Designing a minibinder against an Actinomycetota amidohydrolase

A tryptophan on a loop, set between a proline and a serine with an aspartate just beyond, marked the site on our target, an amidohydrolase from Actinomycetota. The structures and outcomes that follow were all computed, with no laboratory assay behind them.

The target sequence: MATHPKKIIDAHCHIGEIPPWKFYDLEHPVKPTVYDYADTKQFVKRHMDYFKVERALAISNYGVPIHELSFDLNDVVMDAATSNDRILAAIWVSFLPRNAEMTRKALKLASESRVVALKTTFLLGGNPDPGTWDEETLALADEIFDVCEKHDLMFHFHTSPGGNSDINNFVPLVEKYGKRCKIYLVHFGGGVSGHIKLVPKFLQWVRDGYKVYTDTSWAVGFGARWLLTEIEKQGVGGDRVFFGSDEPWSDFDSEYWKLNGVRDISQELKERVFWQNYEEAYGTHA

The starting 89-residue minibinder: HKLREKLSELFDELEELADDEDGNFEELIRVIMKIMVELRKNPDDPKNKKLGRKAAKLLKLAMRAQHRDEDISVMKDAISEVRDFFKGW

Predicted complex (target, then binder):
């Protein structure tokens, strides 16, 4: 039987309302396929305490790039992080010029002691490849990365196969900014095709001095095994992988066993992924 | 009335995307999120709440299918089921 880790720290998960709802009624439970962690109390009770997650880096469910939604969604993660010492915040930003004013407002939060990360996505528009950026997008991106570097933030980028979020579009972004800024490619490229592209590139980037990171959230089952066995075999990148659940969108129990069920890797590497890498990256932030 | 017309347009778009041989999960996910945004405009309406929960399930299924490199056509049955609920409005 696999050994359970000594701690579990969730480096990538979501808090806040799932549109169109404000919150979930605990007194009248339904059989949900997606749990609602509408506020700090629900997030702590139904995620952190339920799964014995000691600390979490939280991200608002929907931020800047979603059409009708506002940057006020960073308010919910800021409230969580400032009211509970187990929670750190990632702040939504957007590379889309139409969101520039909202992004600049969000970037003022980068100096807050509980803010350790930025988050963005290209699922809802834009492209991470700097070769595709017009002058206005480039100027905004340079502002974002300057703030990221100044405050030593971890920059979380959603990845998934195909479309704008495909790992091929991130290669030039990592090569342009990845020696200055910590770039966290969330979901390990996504899918089989993303994993095939990312494993050799990720390890080579680490050797070449890029500040690249990833997590196991949403990884296809063999993908987590492949990455971790390559890390251990090659002796590189063991400090660059996090456990993330992406709750409530993914399922913690599935993500937990995806990692803890990997055979033929050391317990030491599992402990690094489950919690030690987080503590090295962010300290204890009490 | 305006909500019903807008949702009908968005479900038409979902069905078209799921039938598209060159289907793009990012576009499909974007349309699902537009449905959820429209429903949020009247968040206390019980029908909006119930359809919204079905749309959130659809979003989770779409994200899972995308991460597994599945053909977008796997979404057809799930989209049809949610639309059948909406047609009962």
């Amino acid at each position: 039987m696999a050994t359970h880790p000594k701690k579990i720290i969730d480096a990538h998960c979501h808090i806040g309302e799932i549109p169109p709802w404000k919150f979930y009624d605990l007194e009248h439970p339904v059989k949900p396929t997606v749990y609602d962690y509408a506020d700090t109390k629900q997030f702590v009770k139904r995620h952190m305490d339920y799964f014995k997650v000691e600390r979490a880096l939280a991200i608002s469910n929907y931020g800047v790039p979603i059409h009708e939604l506002s940057f006020d969604l960073n308010d919910v993660v800021m409230d969580a992080a400032t009211s509970n010492d187990r929670i750190l915040a990632a702040i939504w930003v957007s590379f889309l010029p139409r969101n520039a004013e909202m992004t600049r407002k969000a970037l003022k939060l980068a100096s807050e002691s509980r803010v350790v990360a930025l988050k963005t996505t290209f699922l809802l528009g834009g492209n991470p490849d700097p070769g595709t950026w017009d002058e206005e997008t480039l100027a905004l991106a340079d502002e974002i990365f300057d703030v990221c570097e100044k405050h030593d933030l971890m920059f979380h980028f959603h990845t998934s196969p195909g479309g704008n979020s495909d790992i091929n579009n991130f290669v030039p972004l990592v090569e342009k900014y990845g020696k200055r800024c910590k770039i966290y490619l969330v979901h390990f490229g996504g899918g089989v095709s993303g994993h095939i592209k990312l494993v050799p590139k990720f390890l080579q980037w680490v050797r070449d001095g890029y500040k690249v990171y990833t997590d196991t959230s949403w990884a296809v089952g063999f993908g987590a095994r492949w990455l971790l066995t390559e890390i251990e075999k090659q002796g590189v990148g063991g400090d660059r992988v996090f456990f993330g659940s992406d709750e409530p969108w993914s399922d913690f129990d599935s993500e937990y066993w995806k990692l803890n069920g990997v055979r033929d890797i050391s317990q030491e590497l599992k402990e690094r992924v489950f919690w030690q890498n987080y503590e090295e990256a962010y300290g204890t932030h009490a | 009335h305006k909500l019903r017309e807008k949702l009908s347009e968005l479900f038409d778009e979902l069905e078209e995307l799921a039938d598209d041989e060159d289907g793009n999960f990012e576009e499909l996910i974007r349309v699902i999120m537009k449905i959820m945004v429209e429903l949020r405009k009247n968040p206390d309406d019980p029908k909006n709440k119930k359809l919204g929960r079905k749309a959130a399930k659809l979003l989770k299924l779409a994200m899972r299918a995308q991460h597994r490199d599945e053909d977008i056509s796997v979404m057809k049955d799930a989209i049809s089921e949610v639309r059948d609920f909406f047609k009962g409005w």

That tryptophan was target W249, and the binder faced the site with its second and third helices. Substitutions were always in the binder, and each mutant was compared with the parent sequence, the best design up to that point.

Mutant 1 combined N48W, K57Q and M63F. N48 had no stable contact, K57 lay against target T33, and M63 against target W249. Predicted binding was unchanged. Q57 hydrogen-bonded to T33, and F63 also reached target L123 and W218, but the extra contacts brought no net gain.

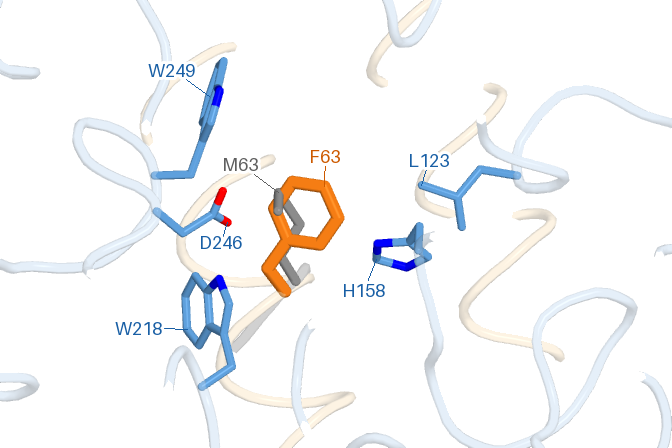
M63F beside target L123, W218 and W249, with the old side chain gray, the new one orange and target residues blue. The close-ups each come from a single predicted structure, whose polar contacts are dashed; the text follows the consensus of the predictions, so the two can differ.

Mutant 2 carried K34R, at a lysine that only grazed target H67. It ranked level with the parent sequence. The arginine kept the charge and found no lasting partner, as might be expected at the fringe of an interface.

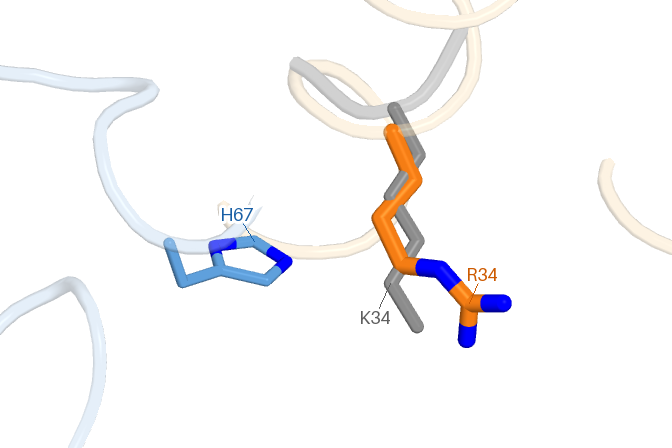
K34R near target H67.

Mutant 3 introduced E26Y, M33Y and G52W. E26 hydrogen-bonded to target N164 and S165, M33 touched target Y62 and L124, and G52 brushed target W21. It ranked far lower, and no binding arrangement could be predicted with confidence. Losing the glutamate's hydrogen bonds or forcing tryptophan into a glycine's space could have been responsible, but neither was tested alone.

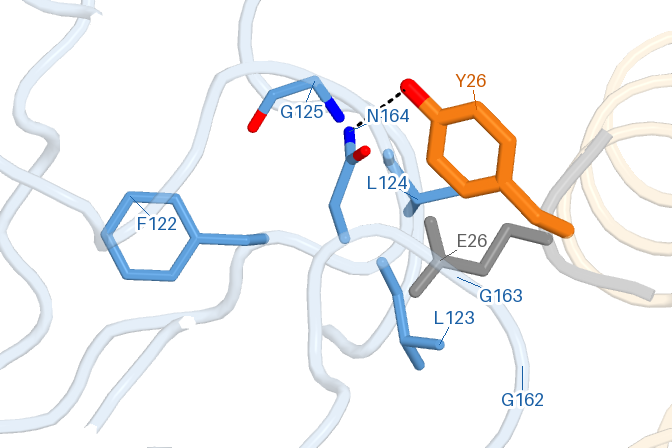
E26Y with target L123, G163 and N164.

Mutant 4 brought together K57G, L59K and D69E. K57 touched target T33, L59 touched target W249, and D69 hydrogen-bonded to target V192 and S193. The ranking held steady. The binder shifted, G57 lost T33, K59 still lay against W249, and E69 kept the hydrogen bonds. Gains and losses may have cancelled.

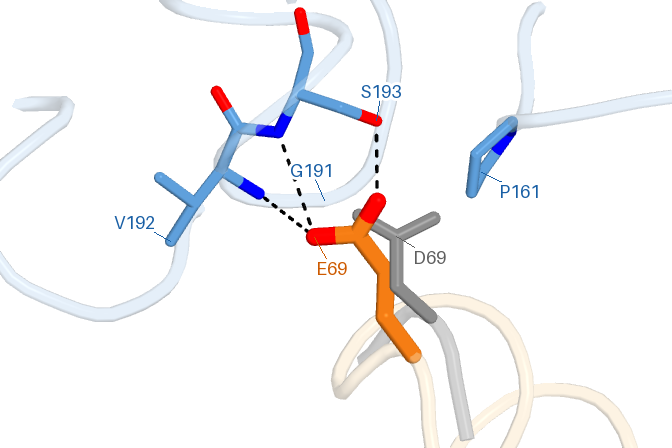
D69E with target P161, G191, V192 and S193.

Mutant 5 contained R30L, L39F and M63F. R30 hydrogen-bonded to the backbone of target L123, L39 had no regular partner, and M63 rested on target W249. Predicted binding was reduced. L30 touched target L124 but could not donate the hydrogen bond. Since M63F had been tolerated in mutant 1 and F39 made no stable contact, that missing bond was the likeliest cause.

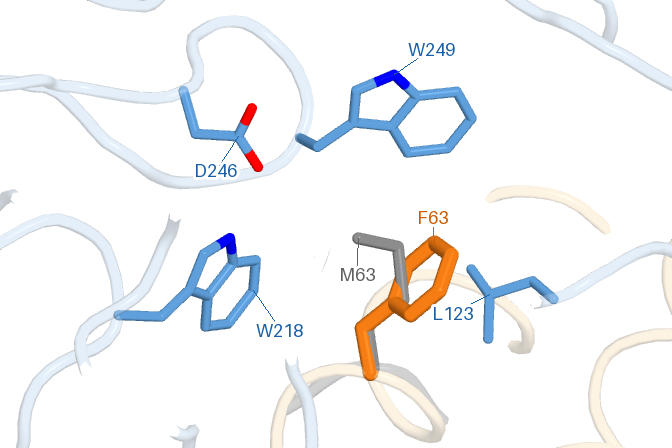
M63F with target L123, W218 and W249.

Mutant 6 tested D69E alone. The aspartate sat against target P161 and G191, accepting hydrogen bonds from the V192 and S193 backbone and the S193 side chain. Predicted binding was improved, and this became the parent sequence. Glutamate kept those bonds and added packing on S193, although binder H67 lost a backbone bond to G191. The longer side chain perhaps seated the carboxylate more comfortably at the end of this target helix, a benefit that the other substitutions in mutant 4 may have masked.

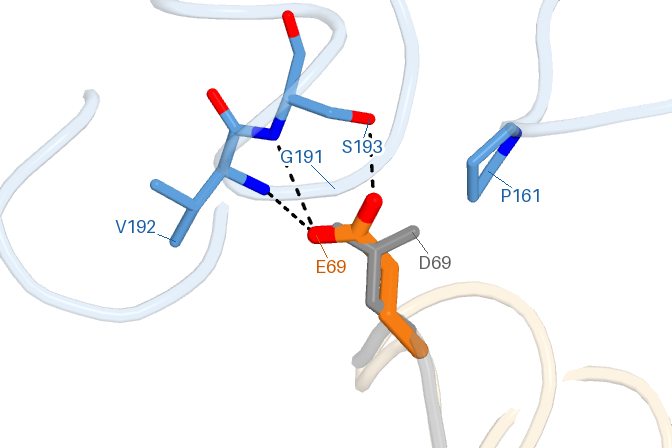
D69E beside target G191, V192 and S193.

Mutant 7 combined R30V, K41V and A56Y. R30 bonded to the target L123 backbone, K41 had no consistent contact, and A56 sat against target V34 and W249. This one ranked far lower. Y56 reached target I18, W21 and P248, but binder K60 lost its packing on W249, and V30 lacked the arginine's hydrogen bond. Crowding at 56 and the lost bond could both have contributed.

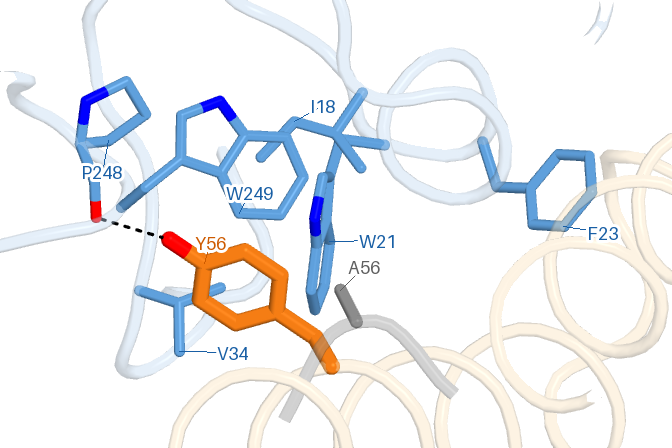
A56Y among target I18, W21, V34, P248 and W249.

Mutant 8 carried L39M, K57R and E69L. L39 touched target P20, K57 skimmed target T33 and V34, and E69 bonded to target V192 and S193. Predicted binding was sharply reduced. The binder moved, M39 met target F23, and neither R57 nor the new leucine held a contact. Leucine cannot accept hydrogen bonds, so removing the carboxylate probably did much of the damage.

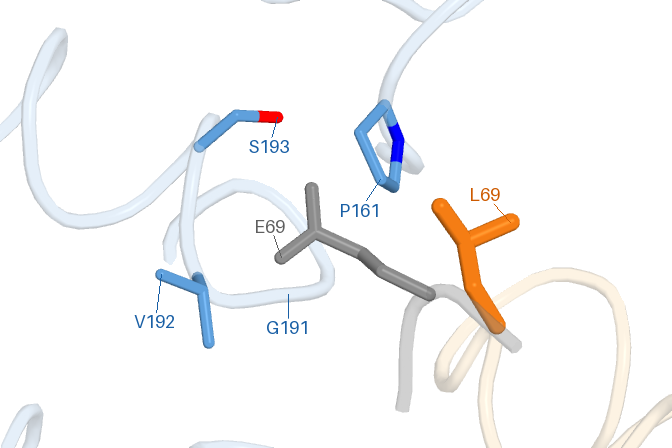
E69L with target P161, V192 and S193.

Mutant 9 was A55L, at a position with no stable target contact. The ranking stayed about the same. Leucine found no partner either, and the disappearance of a salt bridge between binder R40 and target E17 had no evident cost.

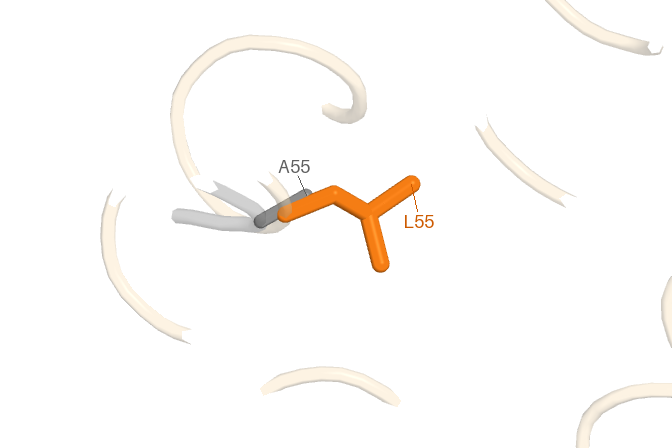
A55L, with no target residue close enough to draw.

Mutant 10 introduced M33Y, R64H and H67F. M33 touched target L124, R64 lay on target W218 and paired with D251, and H67 touched target S160, H187 and W218. It ranked higher, and all three substitutions passed into the parent sequence. Y33 additionally reached target Y62 and I66, while H64 traded the salt bridge for a hydrogen bond to the target W249 backbone. F67 extended its packing to target H158, P161 and G190. Aromatic rings plausibly filled these surfaces better, though no single substitution could be credited. The result also suggested that M33Y alone had not caused mutant 3's fall.

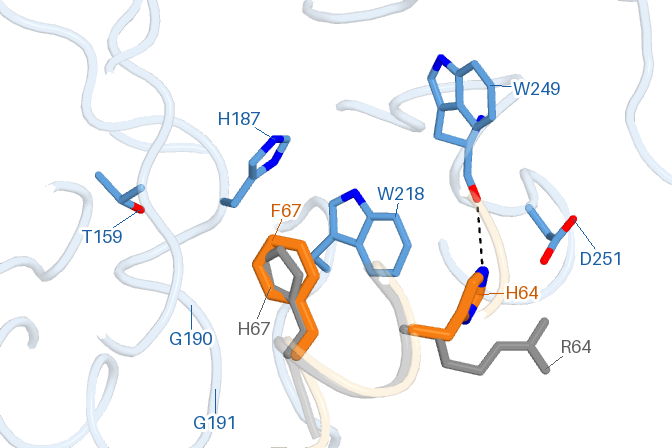
H67F and R64H with target H187, G190, W218, W249 and D251.

Mutant 11 made the substitution L7V in the first helix, where leucine had no steady contact with the target. Predicted binding was unchanged. Valine likewise stayed out of the interface.

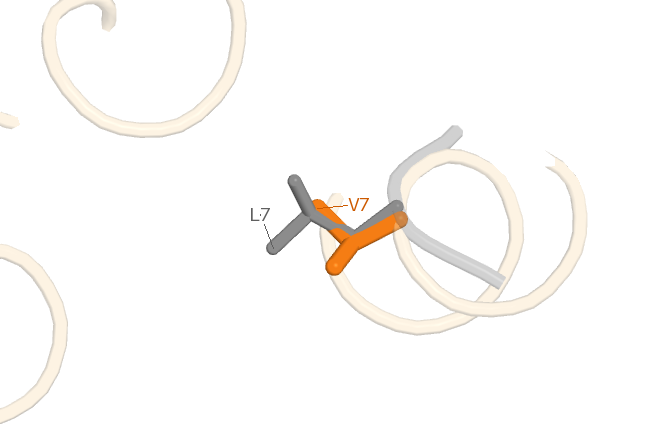
L7V, with no target residue near enough to show.

Mutant 12 combined R40Y, M63N and Q66M. R40 paired with target E17, M63 lay against target W218 and W249, and Q66 hydrogen-bonded to target S160. It ranked far below the parent sequence. Y40 lost the salt bridge, N63 lost W218, and M66 touched S160 without bonding to it. Binder K60 also lost its pairing with target D251. A short polar residue probably suited the tryptophans poorly, and methionine could not replace the glutamine's amide.

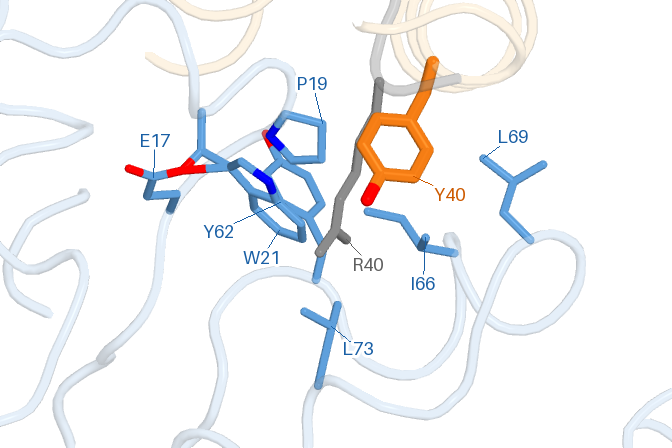
R40Y with target E17, P19, W21 and L69.

Mutant 13 carried only K49Q, where lysine rested on target P20 and W21. The ranking was essentially the same. Glutamine retained W21, suggesting that neither the charge nor the proline contact mattered much.

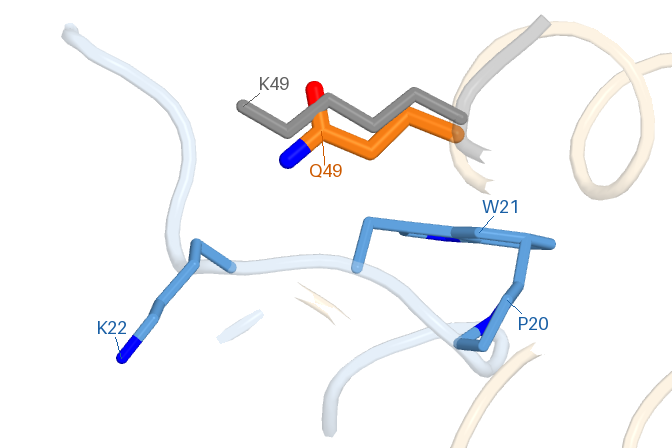
K49Q beside target P20 and W21.

Mutant 14 joined R40Y, K49Q and K87E. R40 paired with target E17 and touched W21 and F71, K49 met target P20 and W21, and K87 had no regular contact. Predicted binding was again unchanged. Q49 lost its contacts, while Y40 spread across target P19, P20, W21, L69 and F71, perhaps making up for the salt bridge. That pointed to M63N or Q66M as the likelier problem in mutant 12.

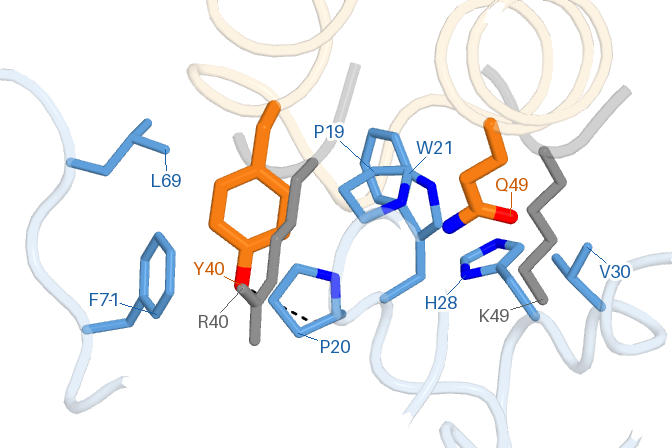
R40Y and K49Q with target P19, P20, W21, L69 and F71.

Mutant 15 contained V37A, P43S and K49Q. V37 nestled against target I66 and L69, P43 grazed target W21, and K49 touched target P20 and W21. Predicted binding was greatly reduced. The binder shifted, A37 lost both hydrophobic partners, S43 met target F23, and binder K60 parted from target V34 and D251. Because K49Q was neutral alone, the likely causes were the smaller side chain at 37, a loop loosened by losing proline, or both.

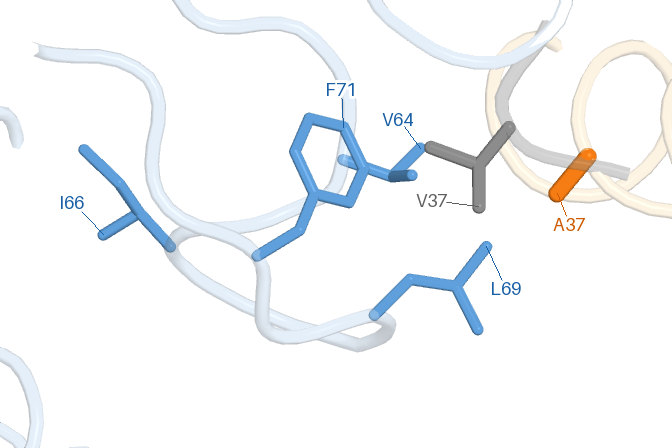
V37A with target V64, I66 and L69.

Mutant 16 combined V37L, R53K and F67V. V37 touched target I66 and L69, R53 touched target F23, and F67 lay among target H158, S160, P161, H187, G190 and W218. It ranked lower. K53 kept F23, but L37 lost I66, and V67 retained only G190 and W218. Valine probably underfilled the pocket at 67, and leucine may have fitted less well at 37.

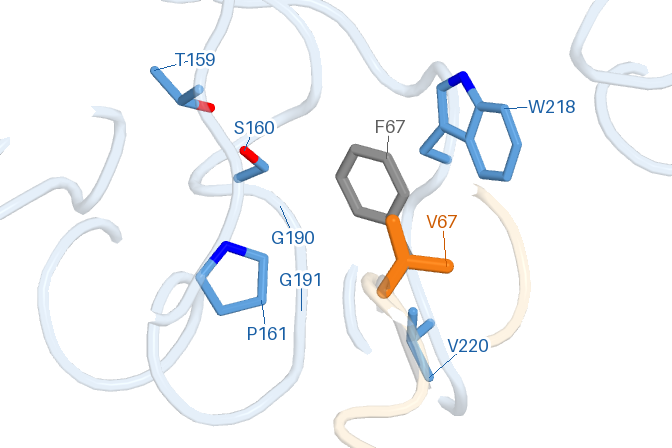
F67V with target S160, P161, G190 and W218.

The best design was therefore mutant 10, which carried M33Y, R64H, H67F and D69E. It ranked far higher than the starting design, and its interface was predicted with confidence.

Its sequence: HKLREKLSELFDELEELADDEDGNFEELIRVIYKIMVELRKNPDDPKNKKLGRKAAKLLKLAMHAQFREEDISVMKDAISEVRDFFKGW

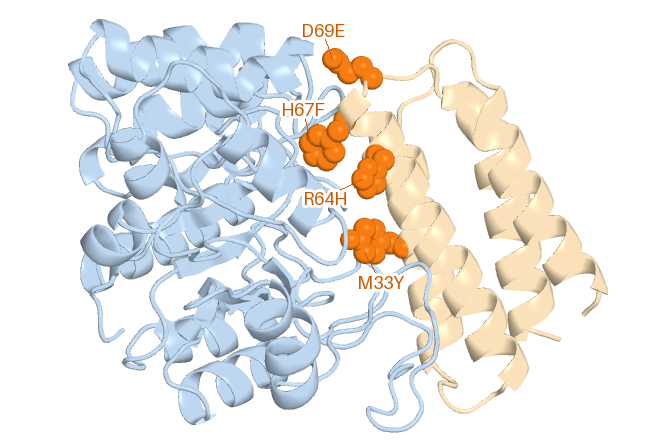
The final complex, with the target pale blue, the binder pale orange and side chains that differ from the start as orange spheres.

So what did this target want from a binder? The predictions favored a carboxylate at binder position 69, preferably glutamate, facing target V192 and S193. This was the only gain traced to a single substitution. As a group, they favored phenylalanine at 67 near target H187 and W218, histidine at 64 by target W249, and tyrosine at 33 against target Y62, I66 and L124. Valine at 37 and a sizeable nonpolar residue at 63 completed the hydrophobic packing.

Around that packing, the predictions favored keeping the hydrogen bonds of binder E26, R30 and Q66, and the final design also retained K60's salt bridge to target D251. Binder positions 7, 34, 40, 49 and 55 tolerated the substitutions tried. The changes to avoid, inferred from mutants with several substitutions, were replacing hydrogen-bonding side chains with hydrophobic ones at 26, 30, 66 or 69, shrinking 37, 63 or 67, and putting bulky rings at 52 or 56.